User: What surface does this minibinder cover on its target, a DUF86 domain-containing protein from Cytophagales?

Target: MYNTKNLSYICTMLECIEKIFIYSSNFDNVEDFIWANDQQNYNASWGLLLAIGEESKRLDIALKNEYPQIPWRNIAGMRNFLAHDYRGIDYDLVYEVINNNLPNLKEVLIEMVSKVDYDQSLLRDALDSPYYRHIQYLRNKLHD

Starting binder: MKEELLKFLENEEYLAAREILLDLLDEAEETGDESVKEVFKEFYEIYKQFVKDKDPLLKAFYNDLMNQ

A model of the two together, with the target as the first chain:
């Protein structure tokens, strides 16, 4: 079982992912997402993508190595990965990451919770907190 | 670094503020340096003033470090 601190990293990454899904939902194409609400949806999503990248660096390397199908290096270097061949950000790649890569990362992070050593009360207290309001499905990991 | 923490907390950027605390926690645990532990304690007390009881995970890590 992996150290309890991994629970915090997993929960924070999952909350960021769920917020990105909320901010990017209901758009049929990248252009509508990027320019919606004076770029508020995009700007918030961008900041959350960077936060996911930084938080992923805190995960135990042995835990990440159990899931080699996830491109952990690209996630950790999110800013450089998304600033591919342009002086600015690659909007098509951002949209692709959100719609095609984040769902896979979410599924892996949920599975990882079962591999972390934590008191049930700690996860319950975290899920009762307003900081983790969008990951309530983790209550399925609670017993008692 | 204290000024940066306060800026994030005043702007309600709690993720960014939290990252500062996690960096200090990691350093204190890795090095065993009592001066880093004291800085972490000081920064946590500032963080707690803004977040109150909203971050039980970081509270648990603080308590674990302080009880060692």
């Amino acid at each position: 079982m992996y150290n309890t601190k991994n629970l915090s990293y997993i929960c924070t990454m999952l909350e960021c992912i769920e917020k990105i899904f909320i901010y990017s939902s209901n758009f049929d194409n990248v252009e509508d997402f990027i320019w919606a609400n004076d770029q508020q949806n995009y700007n918030a999503s961008w900041g959350l993508l960077l936060a996911i990248g930084e938080e992923s660096k805190r995960l135990d390397i042995a835990l990440k190595n159990e899931y080699p199908q996830i491109p952990w290096r690209n996630i950790a270097g999110m800013r450089n990965f998304l600033a591919h061949d342009y002086r600015g950000i690659d909007y098509d790649l951002v949209y692709e990451v959100i719609n095609n890569n984040l769902p896979n990362l979410k599924e892996v992070l949920i599975e990882m919770v079962s591999k972390v050593d934590y008191d049930q009360s700690l996860l319950r207290d975290a899920l009762d907190s307003p900081y983790y309001r969008h990951i309530q499905y983790l209550r399925n990991k609670l017993h008692d | 670094m204290k000024e940066e923490l306060l800026k994030f907390l005043e702007n309600e950027e709690y993720l960014a503020a939290r990252e500062i605390l996690l960096d200090l926690l990691d350093e204190a645990e890795e090095t065993g340096d009592e001066s880093v532990k004291e800085v972490f304690k000081e920064f946590y007390e500032i963080y707690k003033q803004f977040v109150k009881d909203k971050d039980p995970l970081l509270k648990a890590f603080y308590n674990d470090l302080m009880n060692q």

Model: It covers a mostly helical surface. The target presents charged K5, E55 and R58, a hydrophobic patch around L7, L122 and A126, and a loop running from S129 to Y132. All structures and binding outcomes here are computed, not measured.

User: What does the binder swap V36A do?

Model: Predicted affinity increases, and this variant becomes the parent, the design that further swaps build on. Neither valine nor alanine at this helix 3 position keeps a hold on the target, so contacts don't explain the gain.

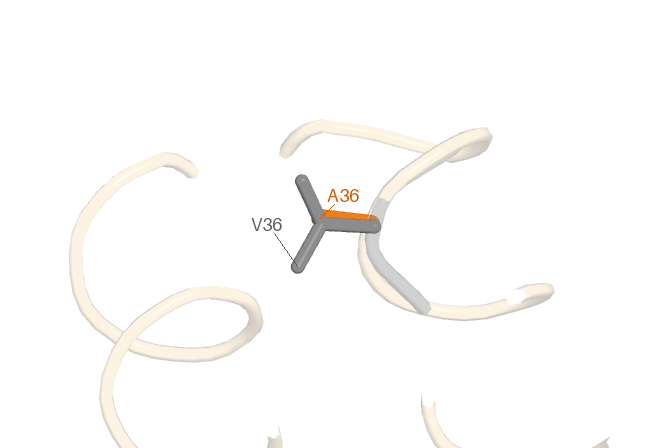
V36A, with no target residue near enough to draw; close-ups show old side chains in gray, new ones in orange and target residues in blue. The close-ups each come from a single predicted structure, whose polar contacts are dashed; the text goes by what most predictions agree on, which may be fewer bonds.

User: And D23H?

Model: It is expected to reduce affinity sharply. D23, in helix 2, forms a salt bridge with target R58, which histidine only grazes. Losing the negative charge beside that arginine is a likely cause.

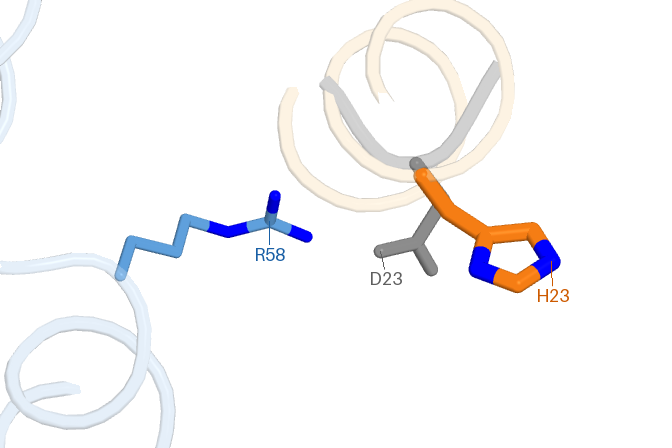
D23H beside target R58.

User: What about D23A+L57S?

Model: Predicted affinity decreases steeply, and the complex cannot be modelled reliably. The swaps remove both the acid facing target R58 and a helix 4 leucine nestled among target L7, S8, L122, A126 and Y132. Either loss could be responsible.

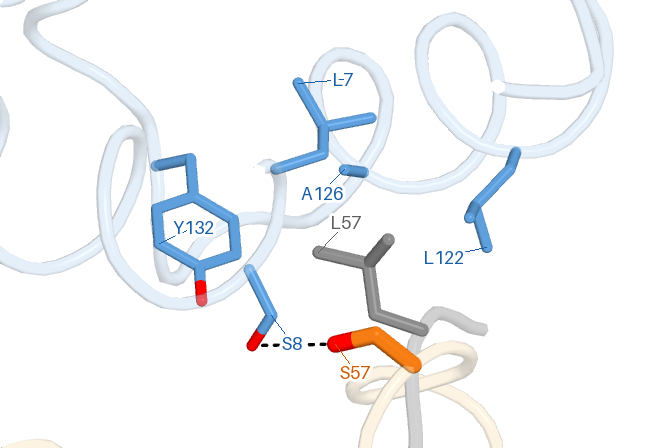
L57S with target L7, S8, L122, A126 and Y132.

User: How does L24A+K54E fare?

Model: The pair is expected to enhance affinity, and both swaps join the parent. Position 24, in helix 2, has no lasting target contact either way. In the loop, K54 lies against target P130 and Y131 and makes a backbone hydrogen bond to S129, whereas glutamate just brushes Y131.

Elsewhere, binder L15 gains target C16, and binder R18 gains packing and a hydrogen bond with target T12. Binder Y14 and V51 ease off target Y131, and binder L22 leaves target Y9. The binder seems to settle differently, but neither swap can be credited alone.

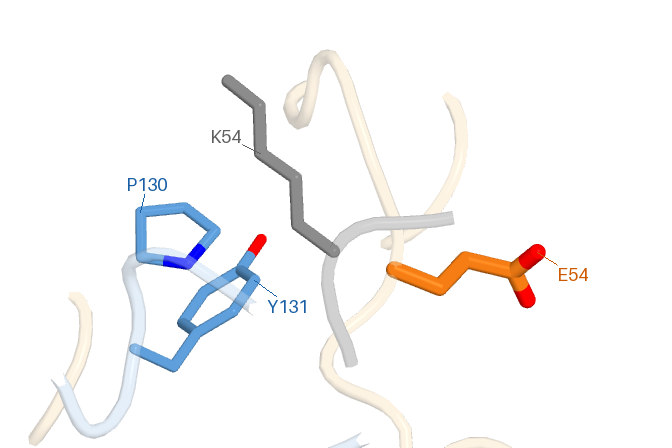
K54E near target P130 and Y131.

User: What happens with E54W+P56G?

Model: Predicted affinity falls a long way, with no dependable placement for the binder. The parent's E54 hardly reaches target Y131, but P56, at the start of helix 4, rests against target D125, A126 and S129. Glycine may sacrifice that fit and loosen the backbone, though the bulky tryptophan could also interfere.

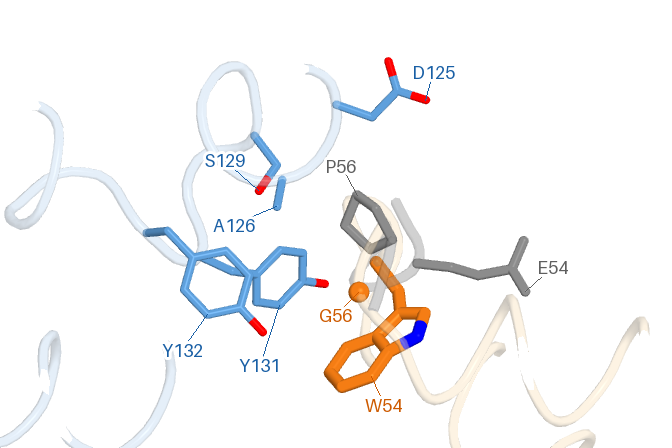
E54W+P56G laid onto the parent's pose, with target D125, A126, S129, Y131 and Y132.

User: And L15F?

Model: This swap is expected to reduce affinity. The leucine, in helix 2, touches target C16, and phenylalanine keeps that contact while adding target A51. The extra reach doesn't pay, perhaps because a flat, rigid ring fits less comfortably.

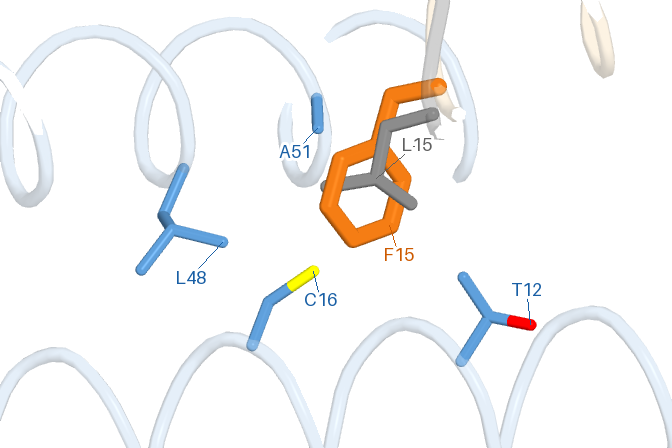
L15F among target T12, C16, L48 and A51.

User: What does D26A do?

Model: Predicted affinity is essentially unchanged, and the parent stays. Alanine gives up a helix 2 salt bridge to target R58 and makes no replacement contact. Binder E19 and D23 also pair with that arginine, which may make this acid dispensable.

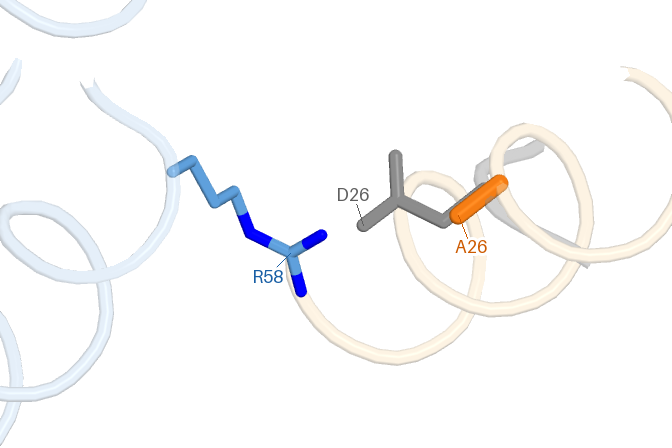
D26A beside target R58.

User: How about L15S?

Model: A large decrease in affinity is predicted. Serine loses leucine's contact with target C16 and scarcely reaches target A51. Taken with the phenylalanine result, this suggests a preference for a medium-sized hydrophobic side chain.

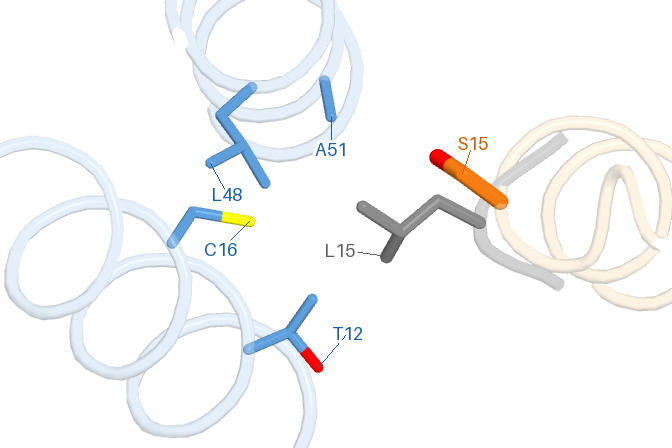
L15S among target T12, C16, L48 and A51.

User: What comes of R18Y+P56M?

Model: Together they are expected to reduce affinity greatly, and the binding arrangement becomes uncertain. In the parent's helix 2, R18 hydrogen-bonds to target S8 and T12 and forms a salt bridge with target E55. Uncharged tyrosine cannot reproduce that network. Methionine also replaces the proline against target D125, A126 and S129, so the blame can't be divided.

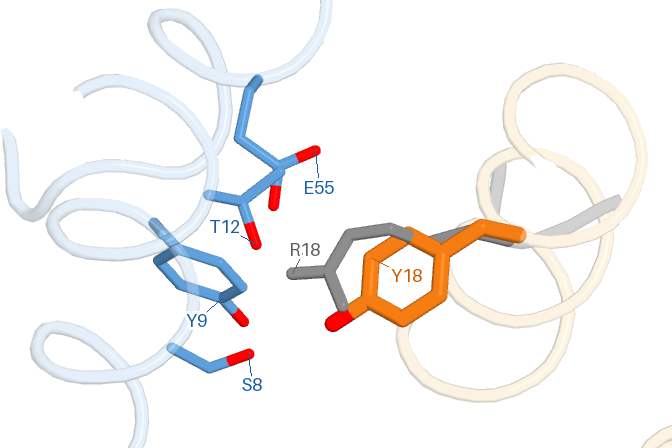
R18Y laid onto the parent's pose, with target S8, Y9, T12 and E55.

User: And L22H+D55A?

Model: Predicted affinity decreases drastically, and no trustworthy complex emerges. L22, in helix 2, leans on target R58, while loop residue D55 lies against target Y131 and Y132, hydrogen-bonding to the latter. Histidine makes the first site more polar, and alanine cannot supply that side-chain hydrogen bond. Either change may matter.

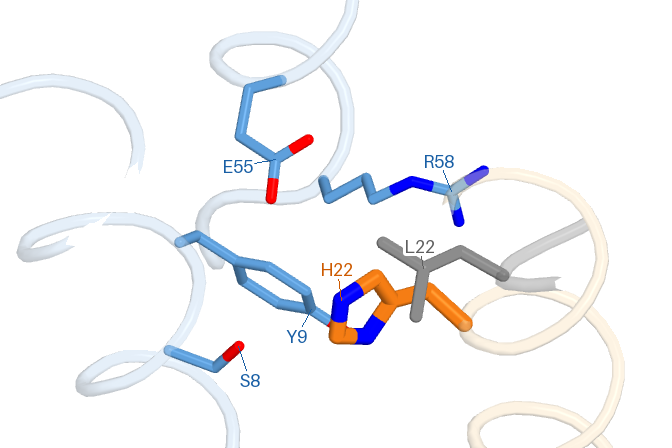
L22H with target S8, Y9, E55 and R58.

User: What about L22W?

Model: It is expected to reduce affinity severely. Tryptophan keeps leucine's contact with target R58 and adds target S8 and Y9. Binder R18 gains a hydrogen bond to target Y132, and binder F61 trades target S8 for T4, but binder L15 and A60 lose target C16 and L122, respectively. The large ring plausibly pushes the binder out of its better fit.

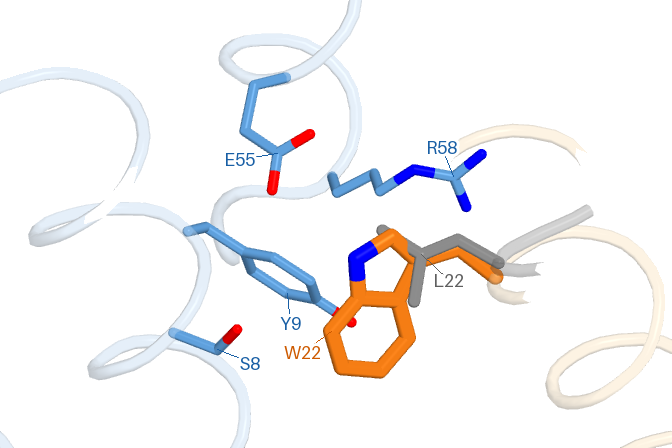
L22W with target S8, Y9, E55 and R58.

User: How does F61S turn out?

Model: Predicted affinity holds about level, so the swap is not kept. The phenylalanine, in helix 4, covers target K5 and S8, and serine makes no persistent contact. Binder L22 regains target Y9, which might compensate, or the ring may simply contribute little.

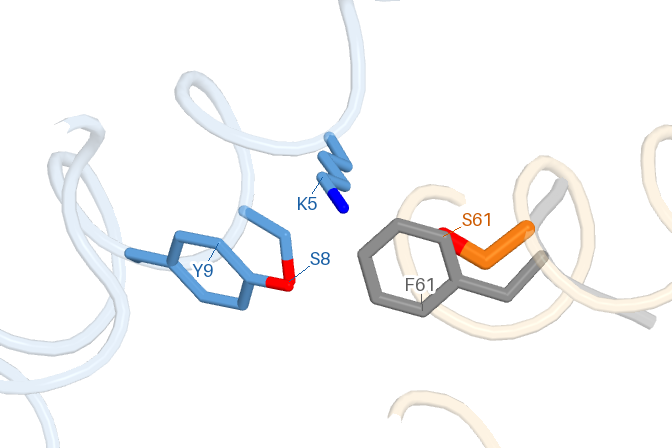
F61S near target K5, S8 and Y9.

User: And D26E+L57E?

Model: Predicted affinity drops heavily, and the model cannot settle on a bound position. Position 26 keeps its charge and has already tolerated alanine, so suspicion falls on position 57. There, glutamate would put a charge into the largely hydrophobic pocket formed by target L7, S8, C11, L122, A126 and Y132. The pairing leaves that an inference.

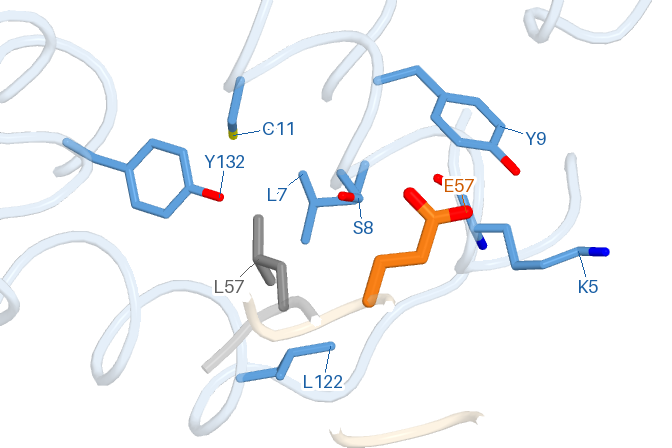
L57E laid onto the parent's pose, with target K5, L7, S8, Y9, C11, L122 and Y132.

User: What does D23E+A60D do?

Model: Little change in affinity is expected, and the parent stands. Glutamate trades the salt bridge to target R58 for a glancing contact, while aspartate at 60, in helix 4, touches target L122 as alanine does. Since histidine at 23 fares so much worse, negative charge there may matter more than an exact bridge, although A60D could be masking a cost.

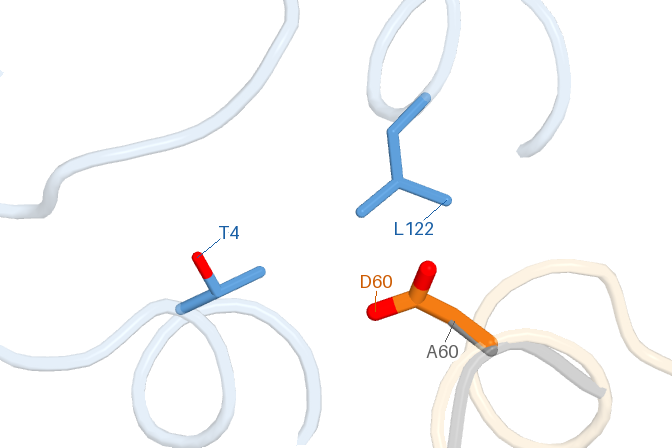
A60D near target T4 and L122.

User: How about V51K?

Model: Predicted affinity decreases. The loop valine only skims target Y131, and lysine lies more fully against it. The added contact doesn't account for the loss, though lysine's charge or flexibility may suit this loop poorly.

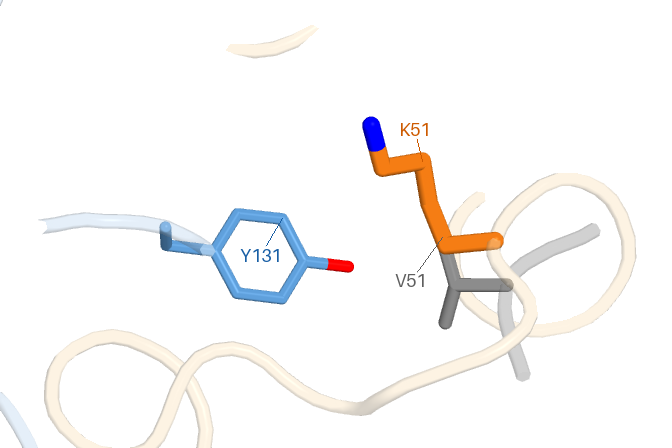
V51K beside target Y131.

User: And E13D+L57F?

Model: This variant is expected to enhance affinity and becomes the parent. Loop position 13 stays clear of the target with either acid. Phenylalanine at 57 meets the same target residues as leucine: L7, S8, C11, L122, A126 and Y132. Meanwhile binder L15 loses target C16, and binder A60 loses target L122. A better-filled pocket is a reasonable explanation, but neither swap is tested alone.

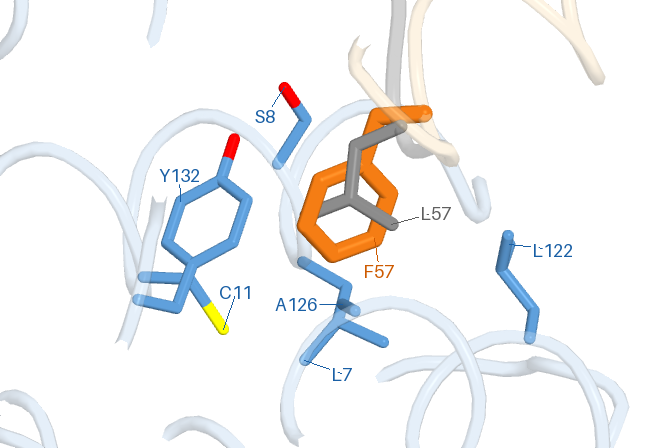
L57F with target L7, S8, C11, L122, A126 and Y132.

User: Which design is best overall?

Model: That last variant, carrying E13D+L24A+V36A+K54E+L57F. Its predicted affinity is far above the starting binder's, and its interface is modelled with confidence.

Final binder: MKEELLKFLENEDYLAAREILLDALDEAEETGDESAKEVFKEFYEIYKQFVKDEDPFLKAFYNDLMNQ

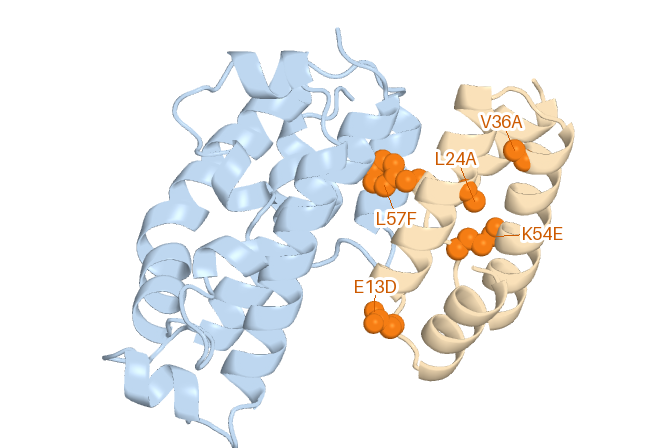
The final complex, with the target in pale blue, the binder in pale orange and side chains that differ from the start as orange spheres.

User: So what does this target want from a binder?

Model: The predictions favor a hydrophobic anchor at binder position 57, leucine or phenylalanine, in the pocket around target L7, L122 and Y132. Beside it, they favor keeping P56 against target D125, A126 and S129, and D55 hydrogen-bonded to target Y132. On helix 2, they favor R18 linking target S8, T12 and E55, an acid at 23 facing target R58, and leucines at 15 and 22, next to target A51 and R58 respectively. The evidence for binder positions 18, 55, 56 and 57 comes only from paired swaps.

Binder D26 and F61 appear replaceable despite their contacts. The predictions argue against aromatic bulk at 15 or 22, serine at 15, histidine at 23, lysine at 51 and, probably, polar or charged side chains at 57. Touching more of this target does not by itself raise predicted affinity, so the fit and chemistry of each side chain are the better guide.